# Side-chain swaps in a minibinder for ribosomal RNA large subunit methyltransferase H

The starting design was a 79-residue minibinder that laid its first and third helices against helices and loops of its target, bacterial ribosomal RNA large subunit methyltransferase H.

Target sequence: MAKIKIVVVGRTKEGFLRKGEAFYLERLKRYITAEWMEVKPSKIRKGSRESDIMAEEGRAIETGITKRDHVIAMDPSGKMYDSPGLAERINKLLSSTDRLVFITGGPLGLSRQAISSAHEVLSLSPLTFTHEMARLVLLEQLYRAFTIMRGEKYHK

Starting design: HLTPREQNQQRSRIAYVERMRRMARLFTEAMEPLTPESAEALEALYRAMDRFDREGHTKELYDAAYAAFYQFFKAVLTQ

A model of the two together, with the target as the first chain:
Amino acid sequence: MAKIKIVVVGRTKEGFLRKGEAFYLERLKRYITAEWMEVKPSKIRKGSRESDIMAEEGRAIETGITKRDHVIAMDPSGKMYDSPGLAERINKLLSSTDRLVFITGGPLGLSRQAISSAHEVLSLSPLTFTHEMARLVLLEQLYRAFTIMRGEKYHK
Amino acid sequence: HLTPREQNQQRSRIAYVERMRRMARLFTEAMEPLTPESAEALEALYRAMDRFDREGHTKELYDAAYAAFYQFFKAVLTQ
Repeated sequence: MAKIKIVVVGRTKEGFLRKGEAFYLERLKRYITAEWMEVKPSKIRKGSRESDIMAEEGRAIETGITKRDHVIAMDPSGKMYDSPGLAERINKLLSSTDRLVFITGGPLGLSRQAISSAHEVLSLSPLTFTHEMARLVLLEQLYRAFTIMRGEKYHK
Repeated sequence: HLTPREQNQQRSRIAYVERMRRMARLFTEAMEPLTPESAEALEALYRAMDRFDREGHTKELYDAAYAAFYQFFKAVLTQ
């Protein structure tokens, strides 16, 4: 059976956002096996280069991925879909792949290597600048995609 | 008057406000009854989203709706 895994960098700091994540993750699990993995964020030290931070976080993300995975990187450079289009793409991928893995970056975003190594690059609704809210938006978009696949209504 | 880039940004703002409406309805239903604080935040959110729909899909009105949404989300999930 196909599965979804979502890999994020660090635990969401805002408690209410963690509750929102849990809420949507629980709803998503009604449709598909879904795994949430939090990898260790890079400790930002004075003098640290952004590229070094992103590369360390990219290596941590790699520990959550196997060679059989279809990896979707979340980045502003990626393809945007409307909700029916996203549902169609995910449905097609799930019919041909054992596991879809969505990877998200920390506050600085994904490293260039993580993006270039992914099978696909997806852009969320484009102008969410807080990475913690982006996690919630991703979960909501996935939930909506599954409701569309099943012909179910989700509040307008 | 709008460039293709500006049109894309406007469409994106419209889509995201629609997402805020869906999330607000879902969380309201899941968290009923709302505290007075959550109900007040919800009312402020609907006013901001309605203003965005009525007065134009500008970045300023989008930002106001986003701020109101964030406050509603915080209120309802901490009640």

Helix 1 ran from target Pro126 past Glu140, where binder Arg19 and Arg22 formed salt bridges, to target Phe23 and Tyr24. Helix 3 gathered around target Phe16. All structures were computed, and all outcomes came from comparing predicted interfaces, not from measurement.

## 1. Position 27

The first mutant put aspartate in place of Phe27, a helix 1 residue resting on target Phe23 and Tyr24. It was predicted to bind less tightly than the starting design. No reliable pose emerged; a short carboxylate probably suited this aromatic patch poorly.

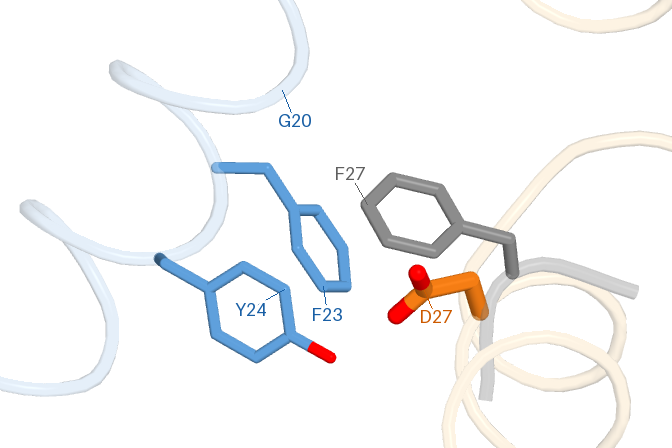
Aspartate (orange) in place of Phe27 (gray), overlaid on the earlier pose, with target Phe23 and Tyr24 (blue). These views use one predicted model apiece and draw its polar contacts as dashes; the text follows the consensus of the predictions, so the two can differ.

## 2. Position 74

Leucine went in place of Lys74, which lay against target Phe16 from helix 3. Predicted binding was reduced. The binder's placement became uncertain; the site may have preferred a side chain with a polar tip.

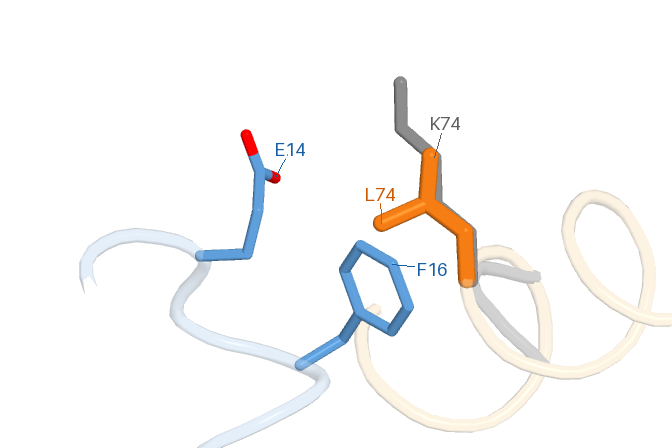
Leucine in place of Lys74, overlaid on the earlier pose, with target Glu14 and Phe16.

## 3. Position 74

Isoleucine in place of Lys74 altered the same contact with target Phe16. Its computed affinity came out behind the starting design's. Again no dependable pose formed, suggesting that hydrophobicity alone could not substitute for lysine.

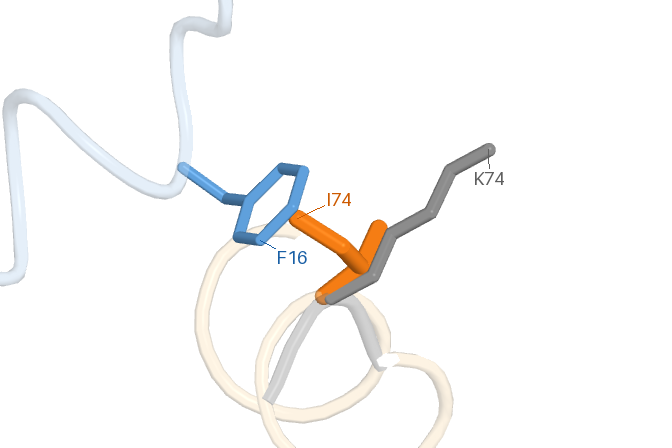
Isoleucine in place of Lys74, overlaid on the earlier pose, with target Phe16.

## 4. Position 66

Lysine went in place of Tyr66, a helix 3 residue grazing target Met133. The modelled interface became weaker. Its geometry was unresolved, but a charge was plausibly unwelcome beside this nonpolar surface.

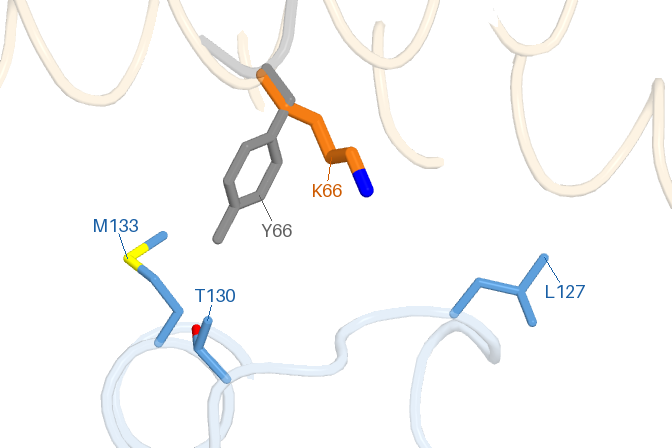
Lysine in place of Tyr66, overlaid on the earlier pose, with target Leu127 and Met133.

## 5. Position 16

Methionine went in place of Tyr16, which met target Val137 from helix 1. The swap greatly helped predicted binding, and this mutant became the current lead. Methionine reached target Leu127 and Phe129 as well as Val137, although binder Arg19 and Phe69 lost packing against target Gln141 and Met133, respectively. A flexible chain probably fitted this hydrophobic patch better than a rigid ring.

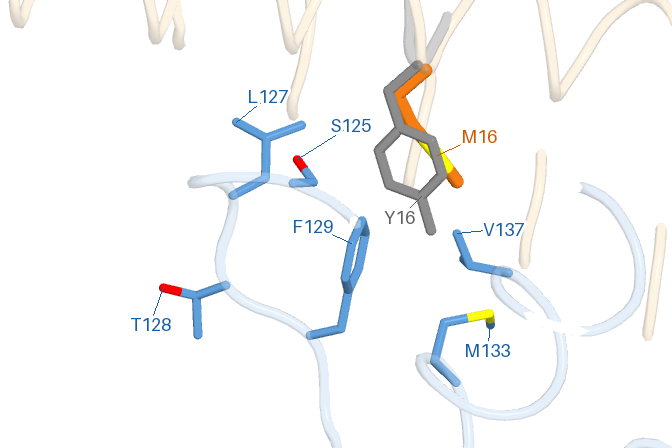
Methionine in place of Tyr16, with target Leu127, Phe129 and Val137.

## 6. Position 25

Aspartate went in place of Arg25, which hydrogen-bonded from helix 1 to the backbone of target Lys156. The mutant was predicted to be neither tighter nor looser than the current lead, which was kept. Aspartate leaned on target His155 instead, so the hydrogen bond appeared dispensable.

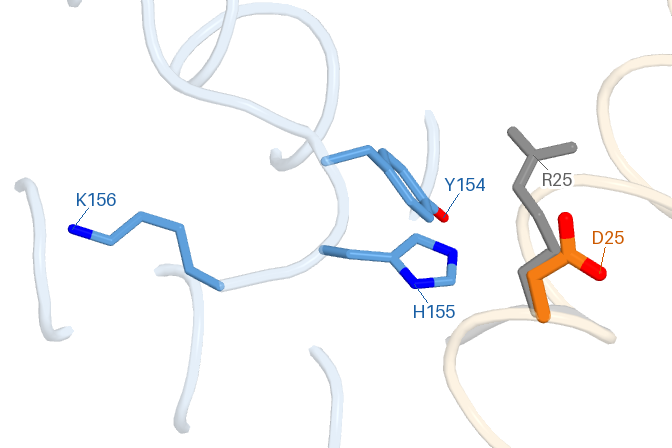
Aspartate in place of Arg25, with target His155 and Lys156.

## 7. Positions 9, 23 and 26

Helix 1 received threonine in place of Gln9, serine in place of Met23 and methionine in place of Leu26. On the target, the glutamine had brushed Pro126 and Leu127, the old methionine had touched Tyr24 and Glu140, and the leucine had met Phe23, Tyr24 and Tyr154. This mutant was predicted to bind far less tightly. It had no trustworthy pose; lost hydrophobic packing was a possible cause, though no single swap could be blamed.

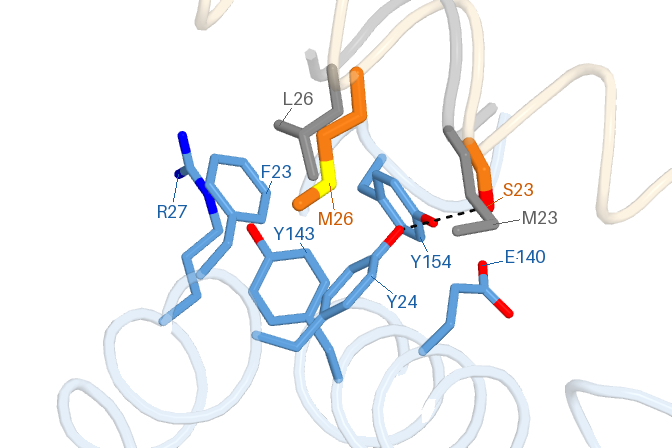
Serine in place of Met23 and methionine in place of Leu26, with target Phe23, Tyr24 and Tyr154.

## 8. Positions 22, 25 and 66

This mutant carried histidine in place of Arg22, alanine in place of Arg25 and arginine in place of Tyr66. The old residues had, respectively, paired with target Glu140, bonded to target Lys156 and covered target Phe129 and Met133. Predicted binding was sharply reduced. The pose was unsettled, and removing a salt bridge and an aromatic contact together may have been responsible.

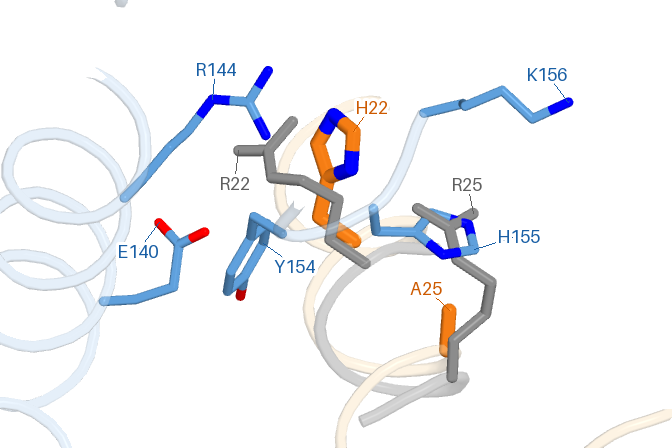
Histidine in place of Arg22 and alanine in place of Arg25, with target Glu140 and Lys156.

## 9. Positions 22, 27 and 66

Methionine went in place of Arg22, aspartate in place of Phe27 and tryptophan in place of Tyr66. Their target partners had included Glu140, Phe23 and Phe129, respectively. Computed affinity came out far behind the current lead's. No clear pose resulted. The aspartate had been unfavorable alone, but the other swaps' shares could not be separated.

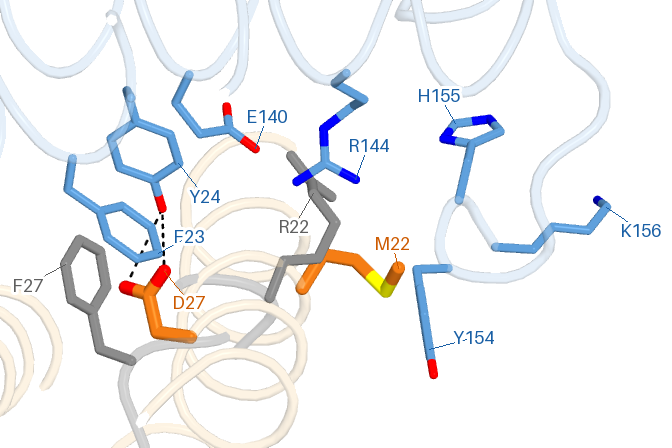
Methionine in place of Arg22 and aspartate in place of Phe27, with target Phe23, Tyr24 and Glu140.

## 10. Position 12

Tyrosine went in place of Ser12, which faced target loop residues Pro126 and Leu127 from helix 1. The modelled interface became weaker. Tyrosine kept both contacts and added target Met80, but its bulk probably crowded the loop.

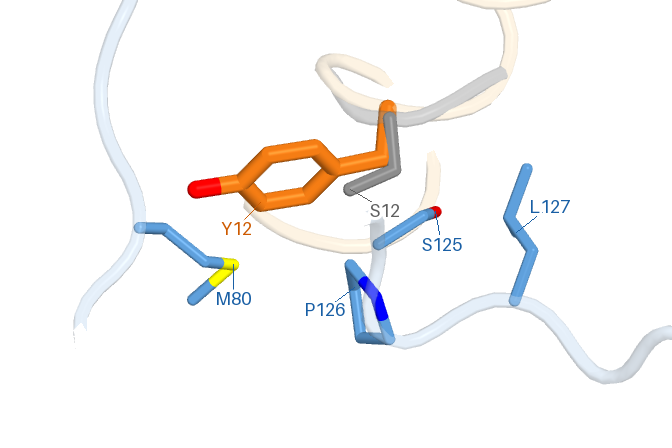
Tyrosine in place of Ser12, with target Met80, Pro126 and Leu127.

## 11. Position 8

Glutamate went in place of Asn8, a helix 1 residue skimming target Met80 and Pro126. The swap was neutral for predicted binding and was not retained. Glutamate touched both more fully, suggesting that contact here counted for little.

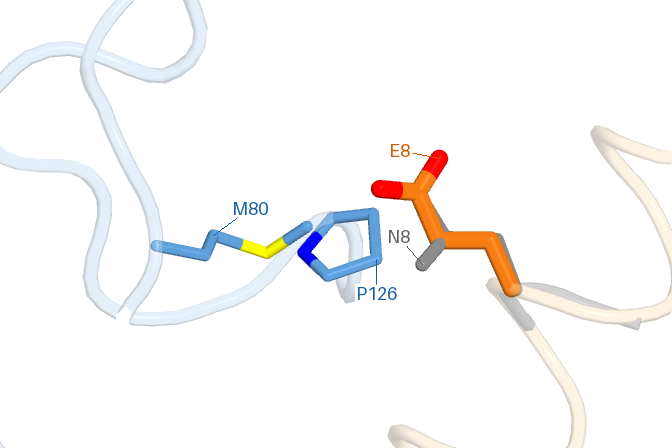
Glutamate in place of Asn8, with target Met80 and Pro126.

## 12. Position 12

Alanine went in place of Ser12, against target Pro126 and Leu127. The mutant was predicted to be a tighter binder and became the current lead. The partners were unchanged and so did not explain the gain; a small, nonpolar, helix-favoring residue may simply have sat more comfortably.

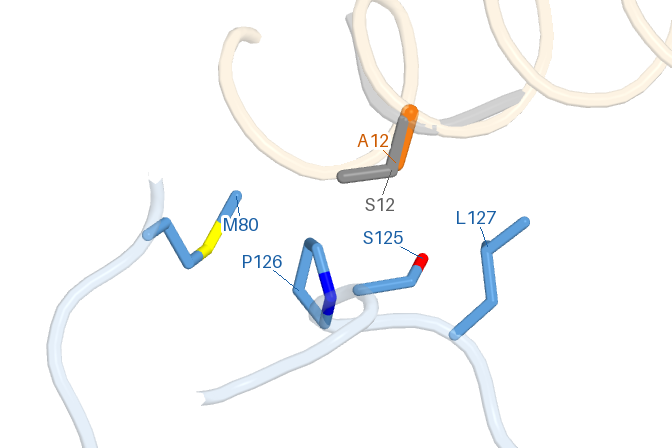
Alanine in place of Ser12, with target Pro126 and Leu127.

## 13. Position 12

Glutamine then went in place of Ala12, beside the same target pair. This mutant was expected to bind less tightly than the current lead. Glutamine also reached target Met80, while binder Gln9 lost its hydrogen bond to the backbone of target Pro126. As with tyrosine, extra size seemed to disturb the fit.

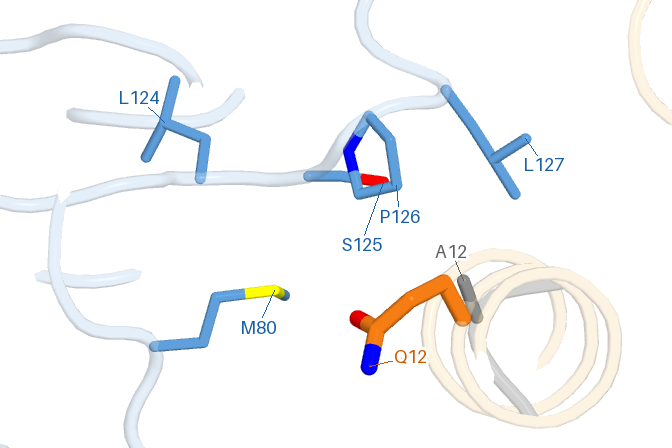
Glutamine in place of Ala12, with target Met80, Pro126 and Leu127.

## 14. Positions 5, 9 and 73

This mutant combined glutamate in place of Arg5, tyrosine in place of Gln9 and leucine in place of Phe73. The arginine had lacked a lasting partner, the glutamine had bonded to target Pro126, and the helix 3 phenylalanine had touched target Phe16, Leu17, Gly20 and Leu136. Predicted binding improved, and all three swaps entered the current lead. Glu5 stayed free, Tyr9 rested on target Pro126, and Leu73 kept only target Phe16. Binder Arg25 and Leu26 lost contacts with target Lys156 and Arg27, respectively. Aromatic packing on proline may have helped, but no swap was tested alone.

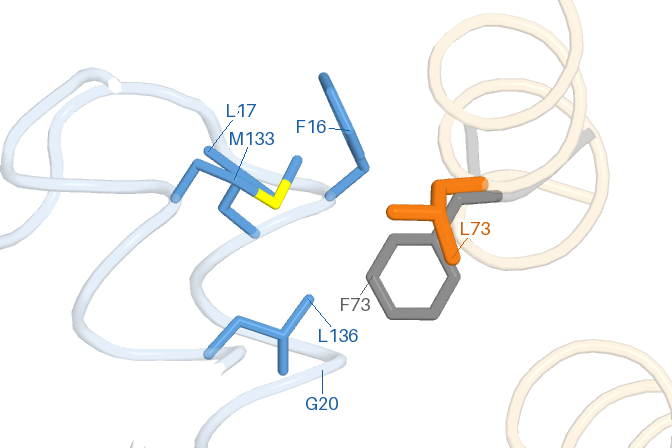
Leucine in place of Phe73, with target Phe16, Leu17 and Leu136.

## 15. Position 23

Tyrosine went in place of Met23, which nestled among target Tyr24, Leu136 and Glu140. The modelled interface became much weaker. Tyrosine left target Tyr24 and hydrogen-bonded to Glu140, while binder Arg19 lost its salt bridge to that glutamate and its hydrogen bond to target Gln141. The ring apparently disrupted a more valuable polar network.

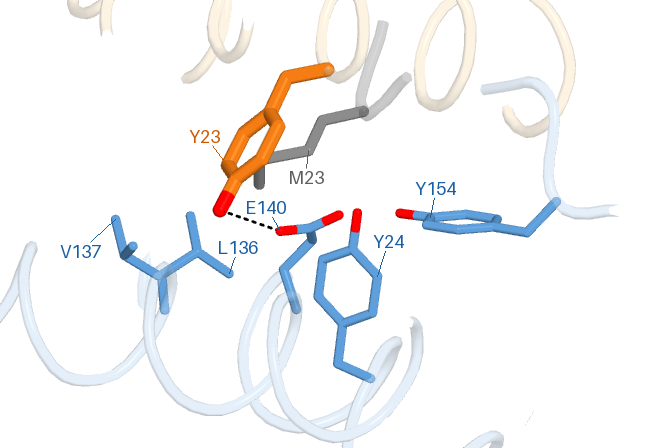
Tyrosine in place of Met23, with target Tyr24, Leu136 and Glu140.

## 16. Positions 8, 27 and 30

Helix 1 received alanine in place of Asn8, leucine in place of Phe27 and proline in place of Ala30. The asparagine had grazed target Met80 and Pro126; the other two had shared target Phe23. Together the swaps were neutral for predicted binding and were set aside. Leu27 lost target Tyr24, but it and Pro30 still met target Phe23, and binder Leu26 gained target Tyr143, perhaps preserving enough nonpolar cover.

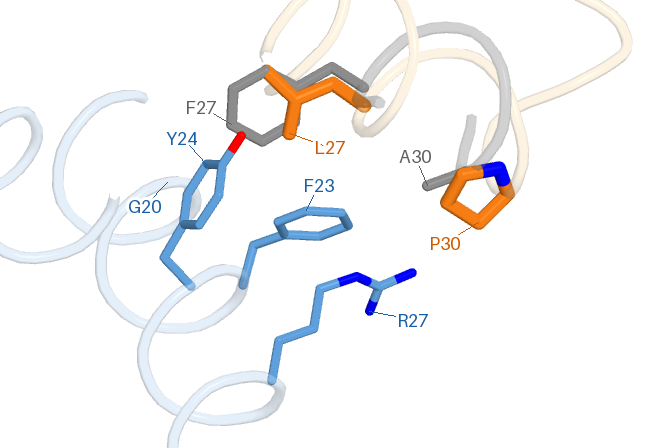
Leucine in place of Phe27 and proline in place of Ala30, with target Phe23 and Tyr24.

## 17. Positions 12, 66 and 74

Serine went in place of Ala12, phenylalanine in place of Tyr66 and glutamine in place of Lys74. Their target partners had included Pro126, Phe129 and Phe16, respectively. The mutant was predicted to be neither tighter nor looser, so the current lead stood. Each position kept its contacts, and binder Arg13 gained target Leu127. Serine's earlier disadvantage may have been offset or become smaller in this setting.

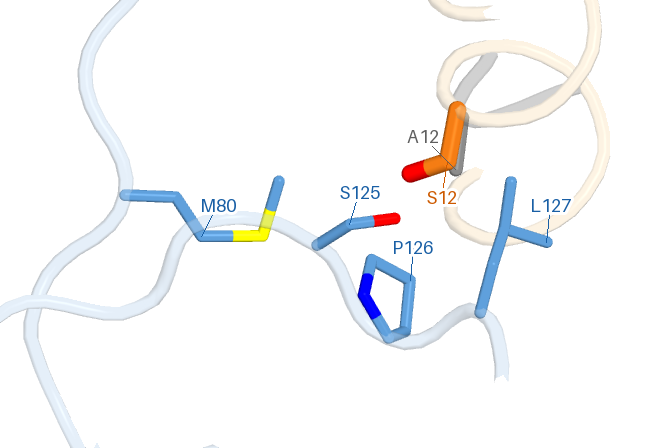
Serine in place of Ala12, with target Pro126 and Leu127.

## 18. Position 16

Tryptophan went in place of Met16, which lay on target Leu127 and Phe129. This mutant was predicted to bind less tightly. Tryptophan added target Val137, but binder Arg19 lost that contact and its hydrogen bond to target Gln141, and binder Arg22 lost its salt bridge. The large ring probably displaced the arginines.

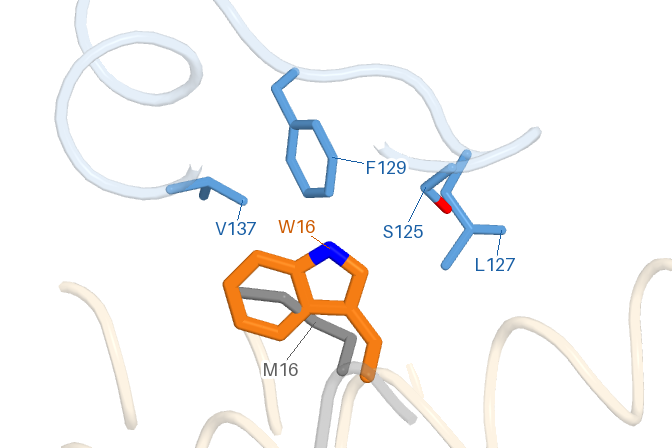
Tryptophan in place of Met16, with target Leu127, Phe129 and Val137.

## The final design and the target's preferences

Mutant 14 was the best overall, with predicted binding far ahead of the starting design's and a confidently modelled interface. It differed from the start by Glu5, Tyr9, Ala12, Met16 and Leu73.

Final design: HLTPEEQNYQRARIAMVERMRRMARLFTEAMEPLTPESAEALEALYRAMDRFDREGHTKELYDAAYAAFYQFLKAVLTQ

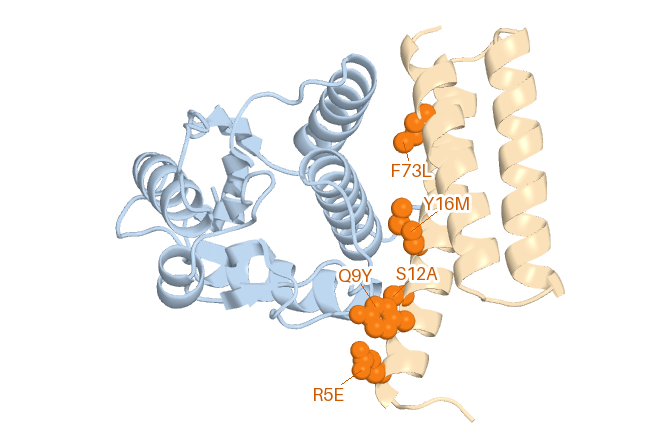
The final complex, with the target pale blue, the binder pale orange and side chains differing from the start as orange spheres.

On helix 1, the predictions favored a small residue at position 12 against target Pro126 and Leu127, and flexible methionines at 16 and 23. The best design also kept arginines at 19 and 22 paired with target Glu140, and hydrophobic residues at 26 and 27 over target Phe23 and Tyr24. On helix 3, the predictions leaned toward tyrosine or phenylalanine at 66 and a polar-tipped chain at 74, beside the hydrophobic residues surrounding target Phe16. Binder positions 8 and 25 appeared tolerant.

The predictions disfavored aspartate at binder position 27, lysine at 66, branched hydrocarbons at 74, bulk at 12 and large rings at 16 or 23. An added contact was no guarantee of a gain, especially when it came at the expense of the salt bridges to target Glu140.